We begin with an 83-residue minibinder that rests against a largely helical surface of its target, an AAA domain-containing protein.

The target sequence: MVISIASQKGGTGKTTTSLALAAGLARRGKKVLLIDTDSQANSSKVLLPDYQSLRKEQTLYQTILESKPLIIHPTTVPNLSVVPAHILLADTDMALTTALDHREARLKRQLDEVRALYDYVFIDCPPALSWLTINAFTASDGIIVVIAPGYFELDSVVQISKSIKEVQDYFNPTLSLLGFLFTMSDSTVNSKTSLKLLRQAYPDSVLTTVIPRNTDIRDAHFSKQDIFGDRPQSRAAEEYNRLIDEIFYAEEIK

The starting design: SSSSNSSKVAELKRLVKGGQTKEIAKFKEENPGNFPDVLKSLTESTDLPEKAKKQMIDMIDDGMDDDELEAILSVLAIPFILN

Co-folded model of the target and the binder:
Amino acid sequence: MVISIASQKGGTGKTTTSLALAAGLARRGKKVLLIDTDSQANSSKVLLPDYQSLRKEQTLYQTILESKPLIIHPTTVPNLSVVPAHILLADTDMALTTALDHREARLKRQLDEVRALYDYVFIDCPPALSWLTINAFTASDGIIVVIAPGYFELDSVVQISKSIKEVQDYFNPTLSLLGFLFTMSDSTVNSKTSLKLLRQAYPDSVLTTVIPRNTDIRDAHFSKQDIFGDRPQSRAAEEYNRLIDEIFYAEEIK
Amino acid sequence: SSSSNSSKVAELKRLVKGGQTKEIAKFKEENPGNFPDVLKSLTESTDLPEKAKKQMIDMIDDGMDDDELEAILSVLAIPFILN
């Protein structure tokens, strides 16, 4: 199953969510691939101790721009592999805008060759909507949209919704929205109002699990570990375990 | 005149569907007496659950602030685009 983790802006908990879902399922014995499409490479840097020595030919860059096979690296987390990002992915949107063929499907074409090896594939999408985001959605079965306080606003909702609709209409008609995930929740009036309205309007599309604002998440990224490796007893680790149960083990919870 | 409420609802819907935050702010300023009623009519026109519509209408009637307006518009945009 291939799942995109998407948001409109950085600092929303997208990378933390991608790492937590991928590592959490891998620690439960699933074979998992994480594909990092973010030029900042935050999930790559957490998962690969030698990330700084990688050349662009060892990253997703080759797949997107040169239509070459995915370069898959083992990680420090058992059962978790990664396709690392590269800083030069920041330049791919212009290159793909002028591409003559399959600009929406560069990732899907190469992922289809290997996806049967994995129980789950997670794609950590760029923080902005781009041709890399379209590639991620085209390759995916489902999307989780991460929403942080102040990012549930009209232009952000419209942009992500239009990107989903475009991919559904033209490139991947089976693409589904798995849900909205609220992260970094706090006591602000805007955060509470937005969550309440969205749950009432879309009770089947808003995930029950909410990820609280938690400094343990930042500390895990600094320590080069996923939340389960660094802070397994933290509130954030507990909530991400609940999220995994909600999305992937719903029948066992009943 | 008052037949313009249907055209105002259609205009607000286009602005919401387009993510036109600045244009909606201008629309609100140009329609200060009508904007709450136009927004309620737009809300009622959706197939959102009745509990959600009632909550949004109560917020509009209670004198919604800018954050509440942003939340309402964002919720309305989803069915206009994905449906």
């Amino acid at each position: 199953m291939v799942i995109s983790i998407a948001s409109q802006k950085g600092g929303t908990g997208k990378t933390t969510t991608s790492l937590a879902l991928a590592a959490g399922l891998a620690r439960r014995g699933k074979k998992v691939l994480l594909i990092d499409t973010d030029s900042q490479a935050n999930s790559s840097k957490v998962l690969l101790p030698d990330y700084q020595s990688l050349r662009k030919e060892q990253t997703l860059y080759q797949t997107i721009l040169e239509s070459k096979p995915l370069i898959i690296h083992p990680t420090t987390v058992p059962n978790l592999s990664v396709v690392p990002a590269h800083i030069l992915l920041a330049d791919t949107d212009m290159a793909l805008t002028t591409a003559l063929d399959h600009r929406e499907a560069r990732l899907k074409r190469q992922l289809d060759e290997v996806r049967a090896l994995y129980d789950y594939v997670f794609i950590d999408c760029p923080p902005a909507l781009s041709w890399l985001t379209i590639n991620a959605f085209t390759a995916s079965d489902g999307i989780i949209v991460v929403i942080a306080p102040g990012y549930f606003e009209l232009d952000s909702v419209v942009q992500i919704s239009k990107s989903i609709k475009e991919v559904q209409d033209y490139f991947n008609p089976t693409l589904s929205l798995l849900g909205f995930l609220f992260t970094m929740s706090d006591s602000t009036v805007n955060s509470k109002t937005s969550l309440k309205l969205l749950r009432q309007a879309y009770p089947d599309s808003v995930l029950t699990t909410v990820i609280p604002r938690n400094t343990d998440i930042r500390d895990a990224h600094f320590s080069k570990q996923d939340i389960f490796g660094d802070r397994p007893q933290s509130r954030a680790a507990e909530e991400y375990n609940r999220l995994i149960d909600e999305i992937f083990y719903a029948e066992e919870i009943k | 005149s008052s037949s313009s409420n249907s055209s105002k609802v259609a205009e607000l819907k286009r602005l919401v569907k387009g993510g036109q935050t600045k244009e909606i702010a201008k629309f609100k300023e140009e329609n200060p007496g009508n904007f709450p009623d136009v927004l309620k009519s737009l809300t009622e026109s959706t197939d959102l659950p009745e509990k959600a519509k009632k909550q949004m209408i109560d917020m509009i009637d209670d004198g919604m602030d800018d954050d509440e307006l942003e939340a309402i518009l964002s919720v309305l945009a989803i069915p206009f685009i994905l449906n």

The binder's fifth helix supplies most of the interface, laying Leu73, Val75, Ile78, Ile81 and Leu82 along a mostly nonpolar surface that includes the target's Leu154, Val157, Ile164 and Tyr202. Its fourth helix and the preceding loop cover the target's Leu197, Gln200 and Ala201. All structures and binding outcomes here come from computation, and none has been measured.

Each variant is built from, and compared with, the best design so far, which we call the working design.

## Leu73 to Tyr, Ile81 to Leu

Leu73 rests on the target's Leu154, and Ile81 on its Val158, Ser161 and Lys162. Replacing both is predicted to weaken binding. Tyr73 keeps its partner, while Leu81 trades Val158 and Lys162 for the target's Lys165. The altered branching may fit less well, though either replacement could be responsible.

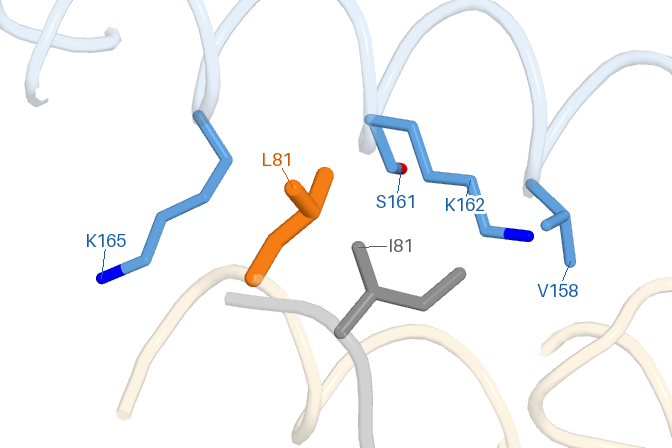
Ile81 to Leu, with the old side chain gray, the new one orange, and target Val158, Ser161, Lys162 and Lys165 blue. In every panel, a dashed line is a polar contact in that particular model; the text goes by what most predictions agree on, which may be fewer bonds.

## Lys51 to Ala

Lys51, on the fourth helix, only grazes the target's Gln200. With alanine, predicted binding is essentially unchanged. The contact stays marginal, suggesting that the long, charged side chain contributes little.

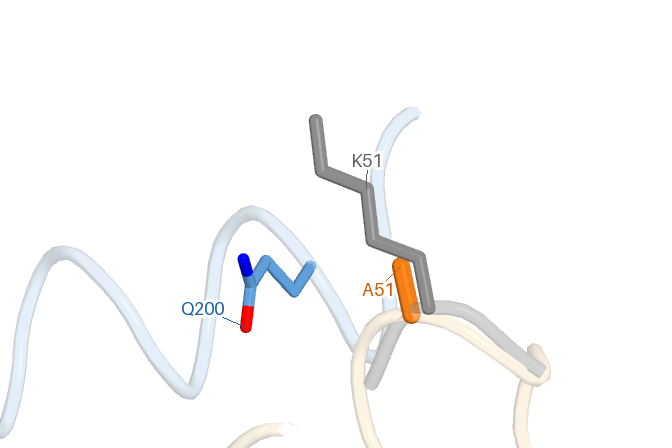
Lys51 to Ala beside target Gln200.

## Lys51 to Leu, Glu68 to Asp

Both residues lie at the fringe, Lys51 near the target's Gln200 and Glu68 near its Thr193. This variant is computed to be roughly neutral. Neither the nonpolar leucine nor the shorter acid engages the target more closely.

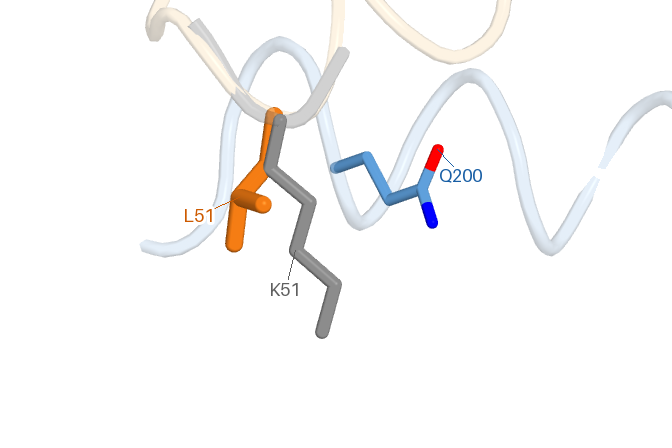
Lys51 to Leu beside target Gln200.

## Gly19 to Tyr, Ala52 to Met

Gly19 sits in a loop skimming the target's Leu154, Asp155 and Val158, while Ala52 nestles against its Gln200 and Ala201. Enlarging both is expected to reduce affinity sharply, and no reliable bound arrangement emerges. Methionine may crowd a tight spot, or the loop may need glycine's flexibility.

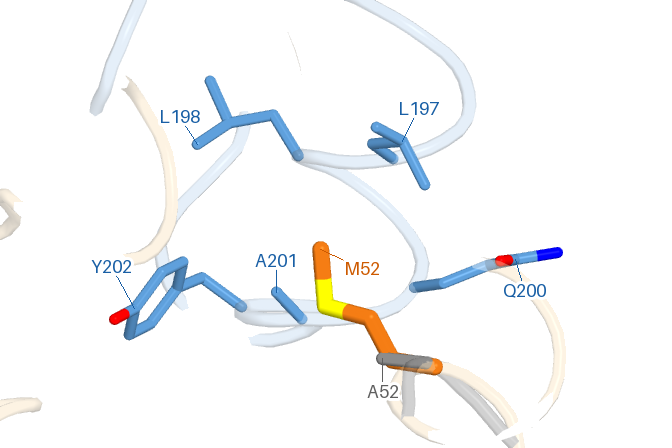
Ala52 to Met, overlaid on the working design's pose, near target Leu197, Gln200 and Ala201.

## Lys17 to Glu, Leu48 to Pro

The backbone of Lys17, in the first helix, hydrogen-bonds to the target's Lys162, and loop residue Leu48 leans on the target's Ala201 and Tyr202. Together, these replacements are computed to be unfavorable. The hydrogen bond disappears, Pro48 falls short of Tyr202, and the binder's Ile81 slips off Lys162. Any of these losses could matter.

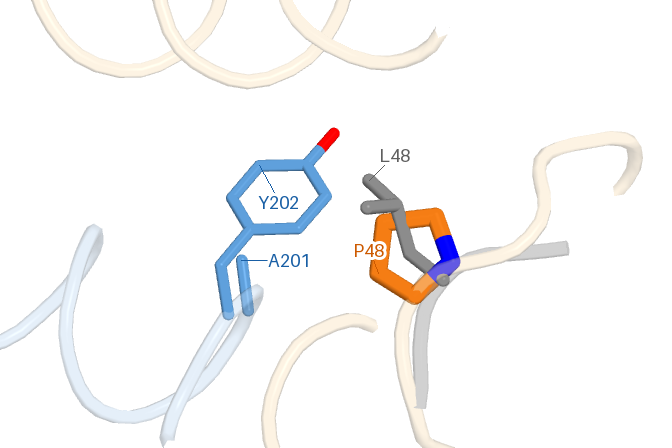
Leu48 to Pro with target Ala201 and Tyr202.

## Lys17 to Arg

Here Lys17, bonded through its backbone to the target's Lys162, gives way to another positive residue. Expected affinity stays about the same. The hydrogen bond survives, which is reasonable for a contact made by the main chain.

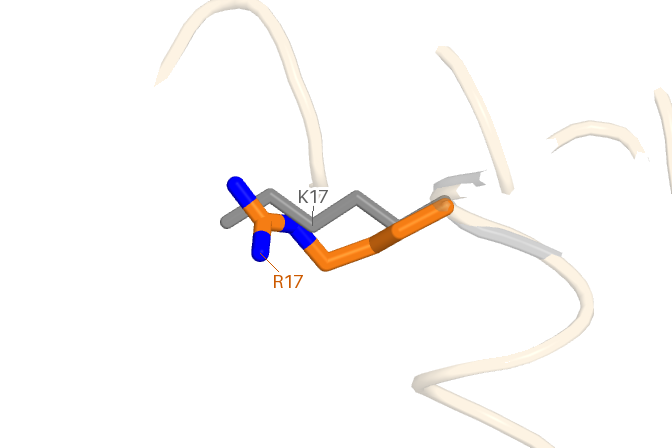
Lys17 to Arg, with no target residue near enough to be drawn.

## Ala71 to Arg

Ala71, on the fifth helix, lies just within reach of the target's Phe152, Ser194 and Leu197. Arginine is predicted to weaken binding greatly, and the binder can no longer be placed with confidence. This partly nonpolar niche probably cannot accommodate such a long, charged side chain.

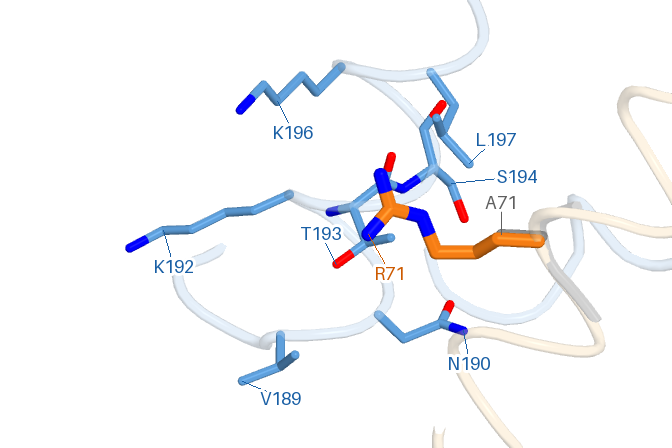
Ala71 to Arg, overlaid on the working design's pose, near target Asn190, Thr193, Ser194 and Leu197.

## Leu73 to Tyr, Ile78 to His

Leu73 contacts the target's Leu154, while Ile78 tucks among its Val157, Phe180 and Tyr202. Predicted binding is greatly reduced, with no trustworthy pose. Tyr73 allowed a defined interface in the first variant, so suspicion falls on putting polar histidine into a hydrophobic pocket, though that replacement is not isolated.

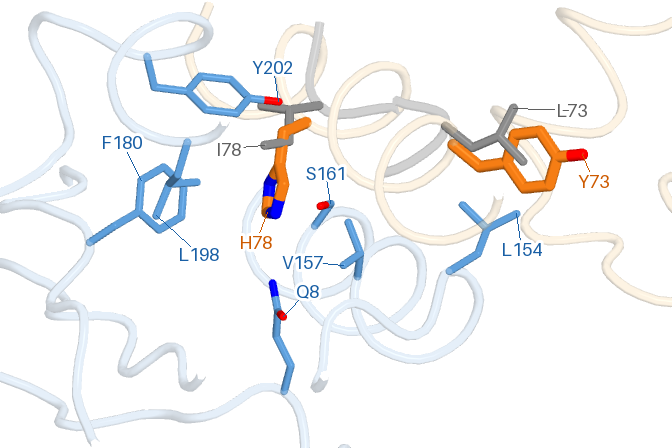
Ile78 to His and Leu73 to Tyr with target Leu154, Val157, Phe180 and Tyr202.

## Glu68 to Arg, Val75 to Ala

Glu68 brushes the target's Thr193. Val75 presses against the target's Phe152 and Leu197, and its backbone hydrogen-bonds to Tyr202. The pair is computed to be strongly unfavorable, leaving the binder's position uncertain. Alanine may give up useful hydrophobic packing, and the charge reversal may also hurt.

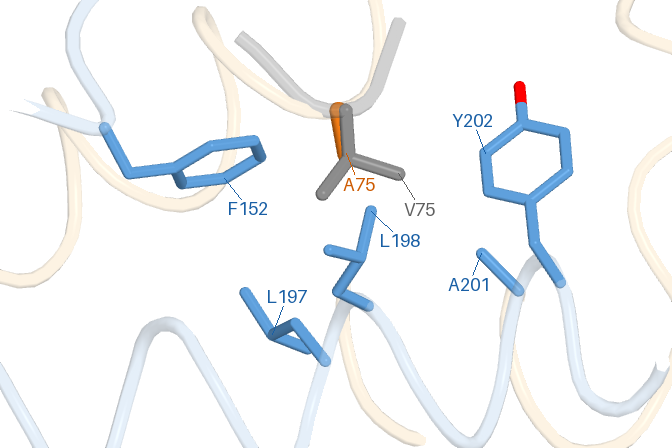
Val75 to Ala, overlaid on the working design's pose, near target Phe152, Leu197 and Tyr202.

## Leu82 to Phe

Leu82, at the end of the fifth helix, meets the target's Ser161 and Ile164. Phenylalanine is predicted to strengthen binding. It keeps both contacts and adds the target's Lys165, plausibly because the broad ring can reach the hydrocarbon part of that lysine. This variant becomes the working design.

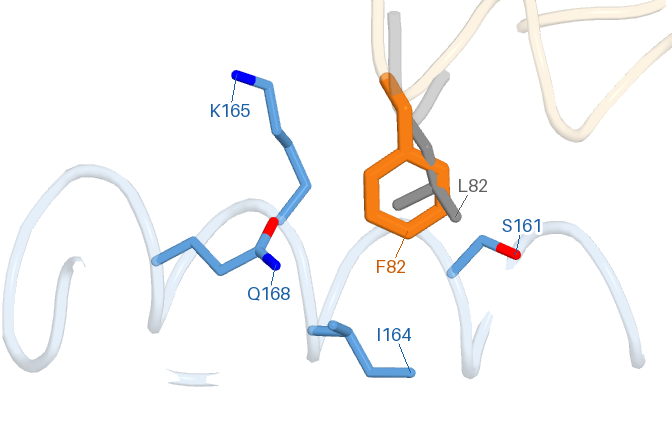
Leu82 to Phe with target Ser161, Ile164, Lys165 and Gln168.

## Pro49 to Leu, Ile78 to Phe

Loop residue Pro49 sits on the target's Ala201, and Ile78 occupies the pocket formed by the target's Val157, Phe180 and Tyr202. This variant is expected to reduce affinity substantially and yields no dependable complex. Phenylalanine may be too bulky for the pocket, or losing proline may loosen the loop.

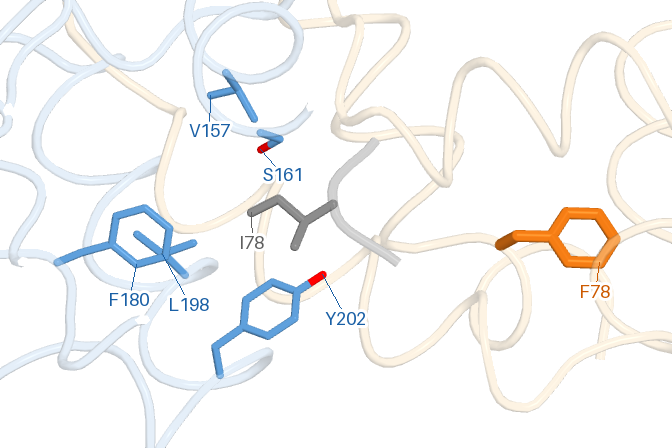
Ile78 to Phe, overlaid on the working design's pose, near target Val157, Phe180 and Tyr202.

## Lys17 to Arg, Ala77 to Val

Lys17 makes its backbone bond to the target's Lys162, while Ala77 lightly touches the target's Leu154 and Val158. Predicted binding is reduced. Val77 now packs against both of those residues and Val157, and the binder's Asp67 bonds to the target's Asn190. However, Arg17 loses the backbone bond, and the binder's Leu48 leaves the target's Ala201. Since arginine alone was neutral earlier, valine may be nudging the binder out of position.

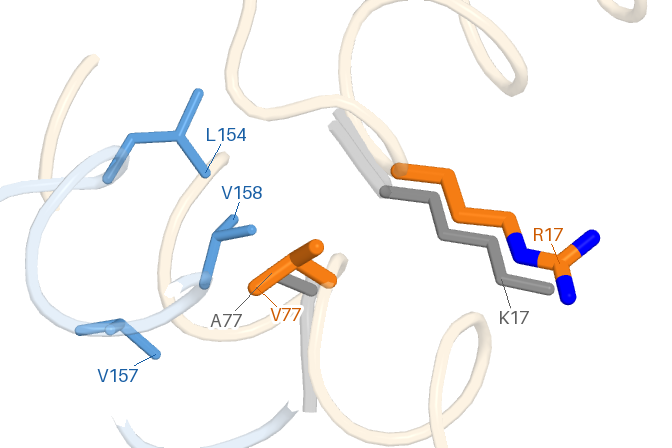
Ala77 to Val and Lys17 to Arg with target Leu154, Val157 and Val158.

## Ala71 to Leu

In the working design, Ala71 now rests against the target's Ser194. Leucine is expected to enhance affinity. It spans the target's Phe152, Thr193, Ser194 and Leu197, while the binder's Val75 shifts its packing from Phe152 to the target's Tyr202. An uncharged, moderately large side chain seems to fill the niche that arginine did not suit. We carry Leu71 forward.

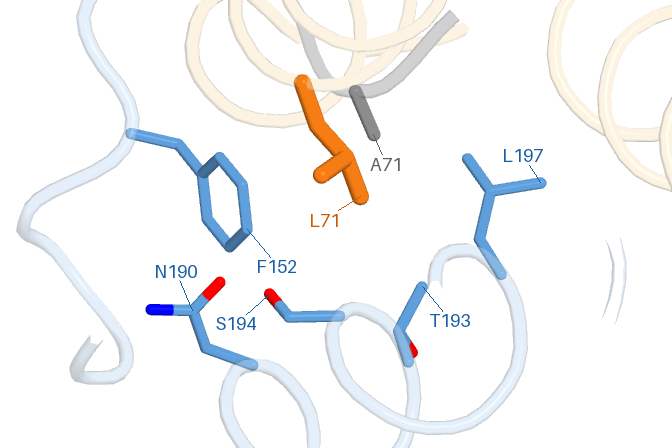
Ala71 to Leu with target Phe152, Thr193, Ser194 and Leu197.

## Gly19 to Phe, Pro49 to Gln

Gly19 hovers by the target's Leu154, Asp155 and Val158, and Pro49 contacts its Ala201. Replacing both is predicted to weaken binding severely, with no convincing pose. Each position has appeared in another strongly unfavorable pair, so loop shape may matter, but we cannot separate their effects.

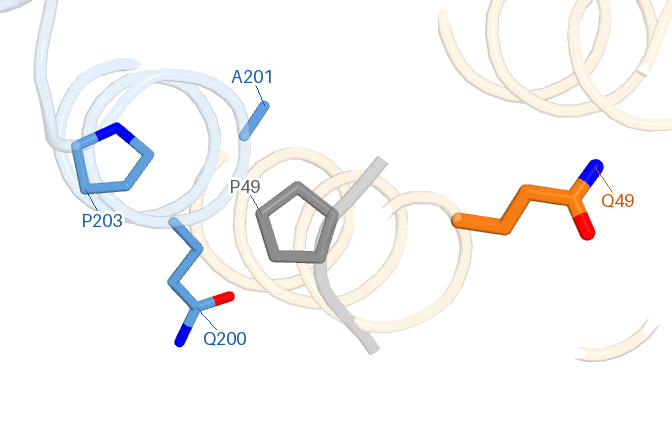
Pro49 to Gln, overlaid on the working design's pose, near target Gln200, Ala201 and Pro203.

## Glu70 to Thr

Glu70 lies against the target's Glu153 and hydrogen-bonds to the backbone of its Leu154. Threonine leaves predicted binding about level. It exchanges those contacts for packing against the target's Phe152, and the binder's Ser74 also loses its bond to Leu154. Gains and losses may cancel, and Glu70 stays.

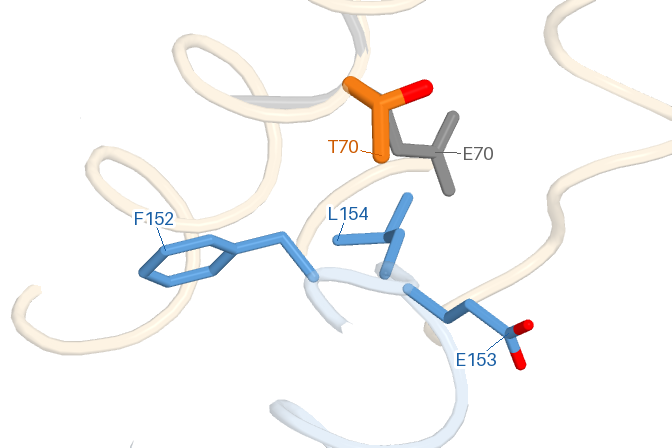
Glu70 to Thr with target Phe152, Glu153 and Leu154.

## Thr21 to Ser, Pro79 to Trp

Thr21, in the second helix, scarcely reaches the target's Leu154 and Asp155, and Pro79 just grazes its Tyr202. The combination is computed to be favorable. Ser21 remains peripheral, but the backbone of Trp79 hydrogen-bonds to Tyr202. The binder's Gln55 and Asp67 also gain bonds to the target's Gln200 and Asn190, respectively. Removing proline frees a backbone amide and may relax the fifth helix, although neither replacement is tested alone. Both join the working design.

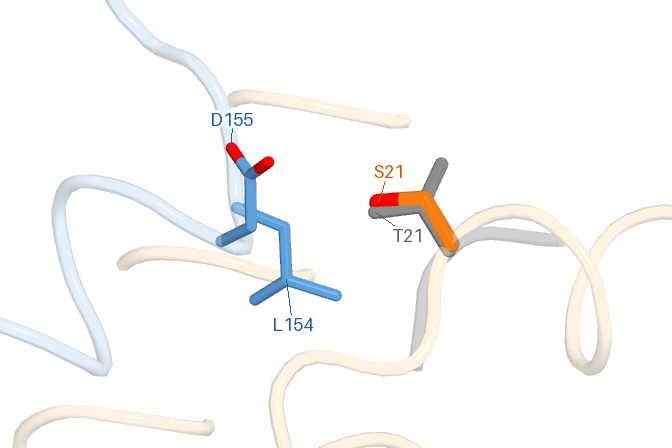
Thr21 to Ser with target Leu154 and Asp155.

## Ser21 to Trp

Ser21 has only glancing contact with the target's Leu154 and Asp155. Tryptophan makes little difference to expected affinity. Its ring hardly engages Leu154, while extra packing by the binder's Glu70 may offset the loss of its Asp67 hydrogen bond. We keep serine.

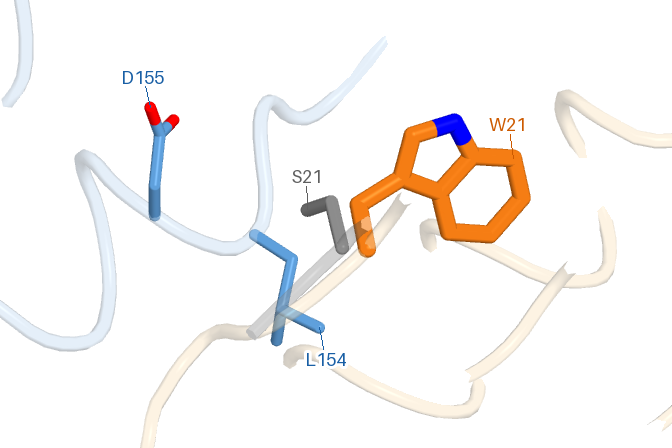
Ser21 to Trp with target Leu154 and Asp155.

## Lys51 to Glu

Lys51 still sits at the rim, near the target's Gln200. Reversing its charge leaves predicted binding practically unchanged. Glutamate is just as loosely engaged, consistent with a position indifferent to side-chain chemistry, and lysine stays.

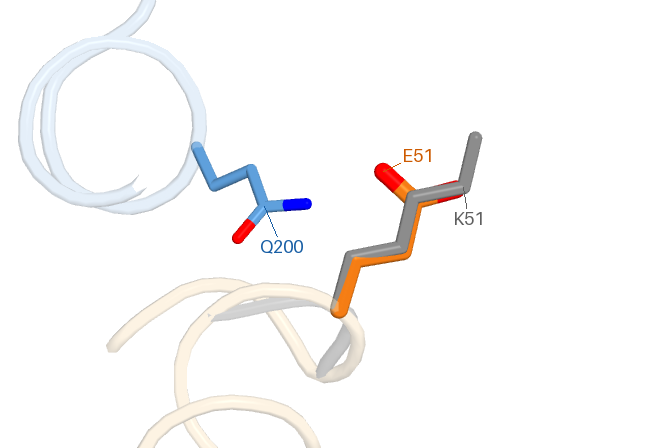
Lys51 to Glu beside target Gln200.

## The resulting design

The best design overall carries Thr21 to Ser, Ala71 to Leu, Pro79 to Trp and Leu82 to Phe. Its interface is modelled with confidence, and its predicted binding is greatly improved over the start.

Its sequence: SSSSNSSKVAELKRLVKGGQSKEIAKFKEENPGNFPDVLKSLTESTDLPEKAKKQMIDMIDDGMDDDELELILSVLAIWFIFN

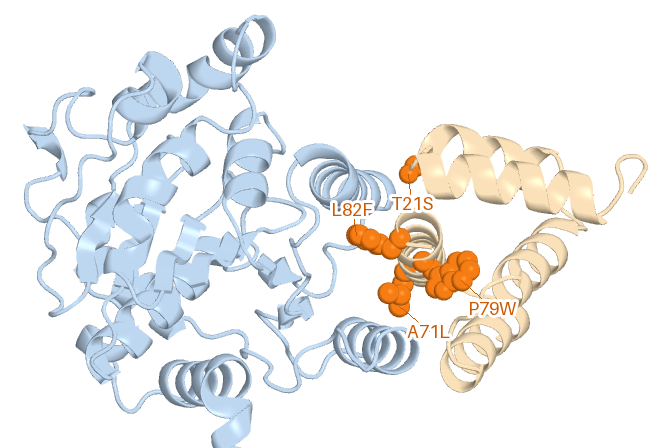
The whole final complex, with the target pale blue, the binder pale orange, and side chains that differ from the start as orange spheres.

Against this target, the predictions favor a helix with a closely fitted hydrophobic face. The clearest evidence is for leucine at binder position 71, by the target's Phe152 and Leu197, and phenylalanine at 82, by its Ile164 and Lys165. Paired replacements suggest keeping the binder's aliphatic Leu73, Val75, Ile78 and Ile81, its small Ala52 and Ala77, and its loop residues Gly19, Leu48 and Pro49. Tryptophan in place of Pro79 is favored, at least alongside Ser21, while binder positions 21, 51 and 70 tolerate the alternatives tried.

The predictions disfavor arginine at 71 and, less certainly, polar or aromatic residues at 78, a smaller residue at 75, and added bulk at 19, 52 or 77. Larger side chains appear to help only where the target has room for them and their chemistry matches its surface.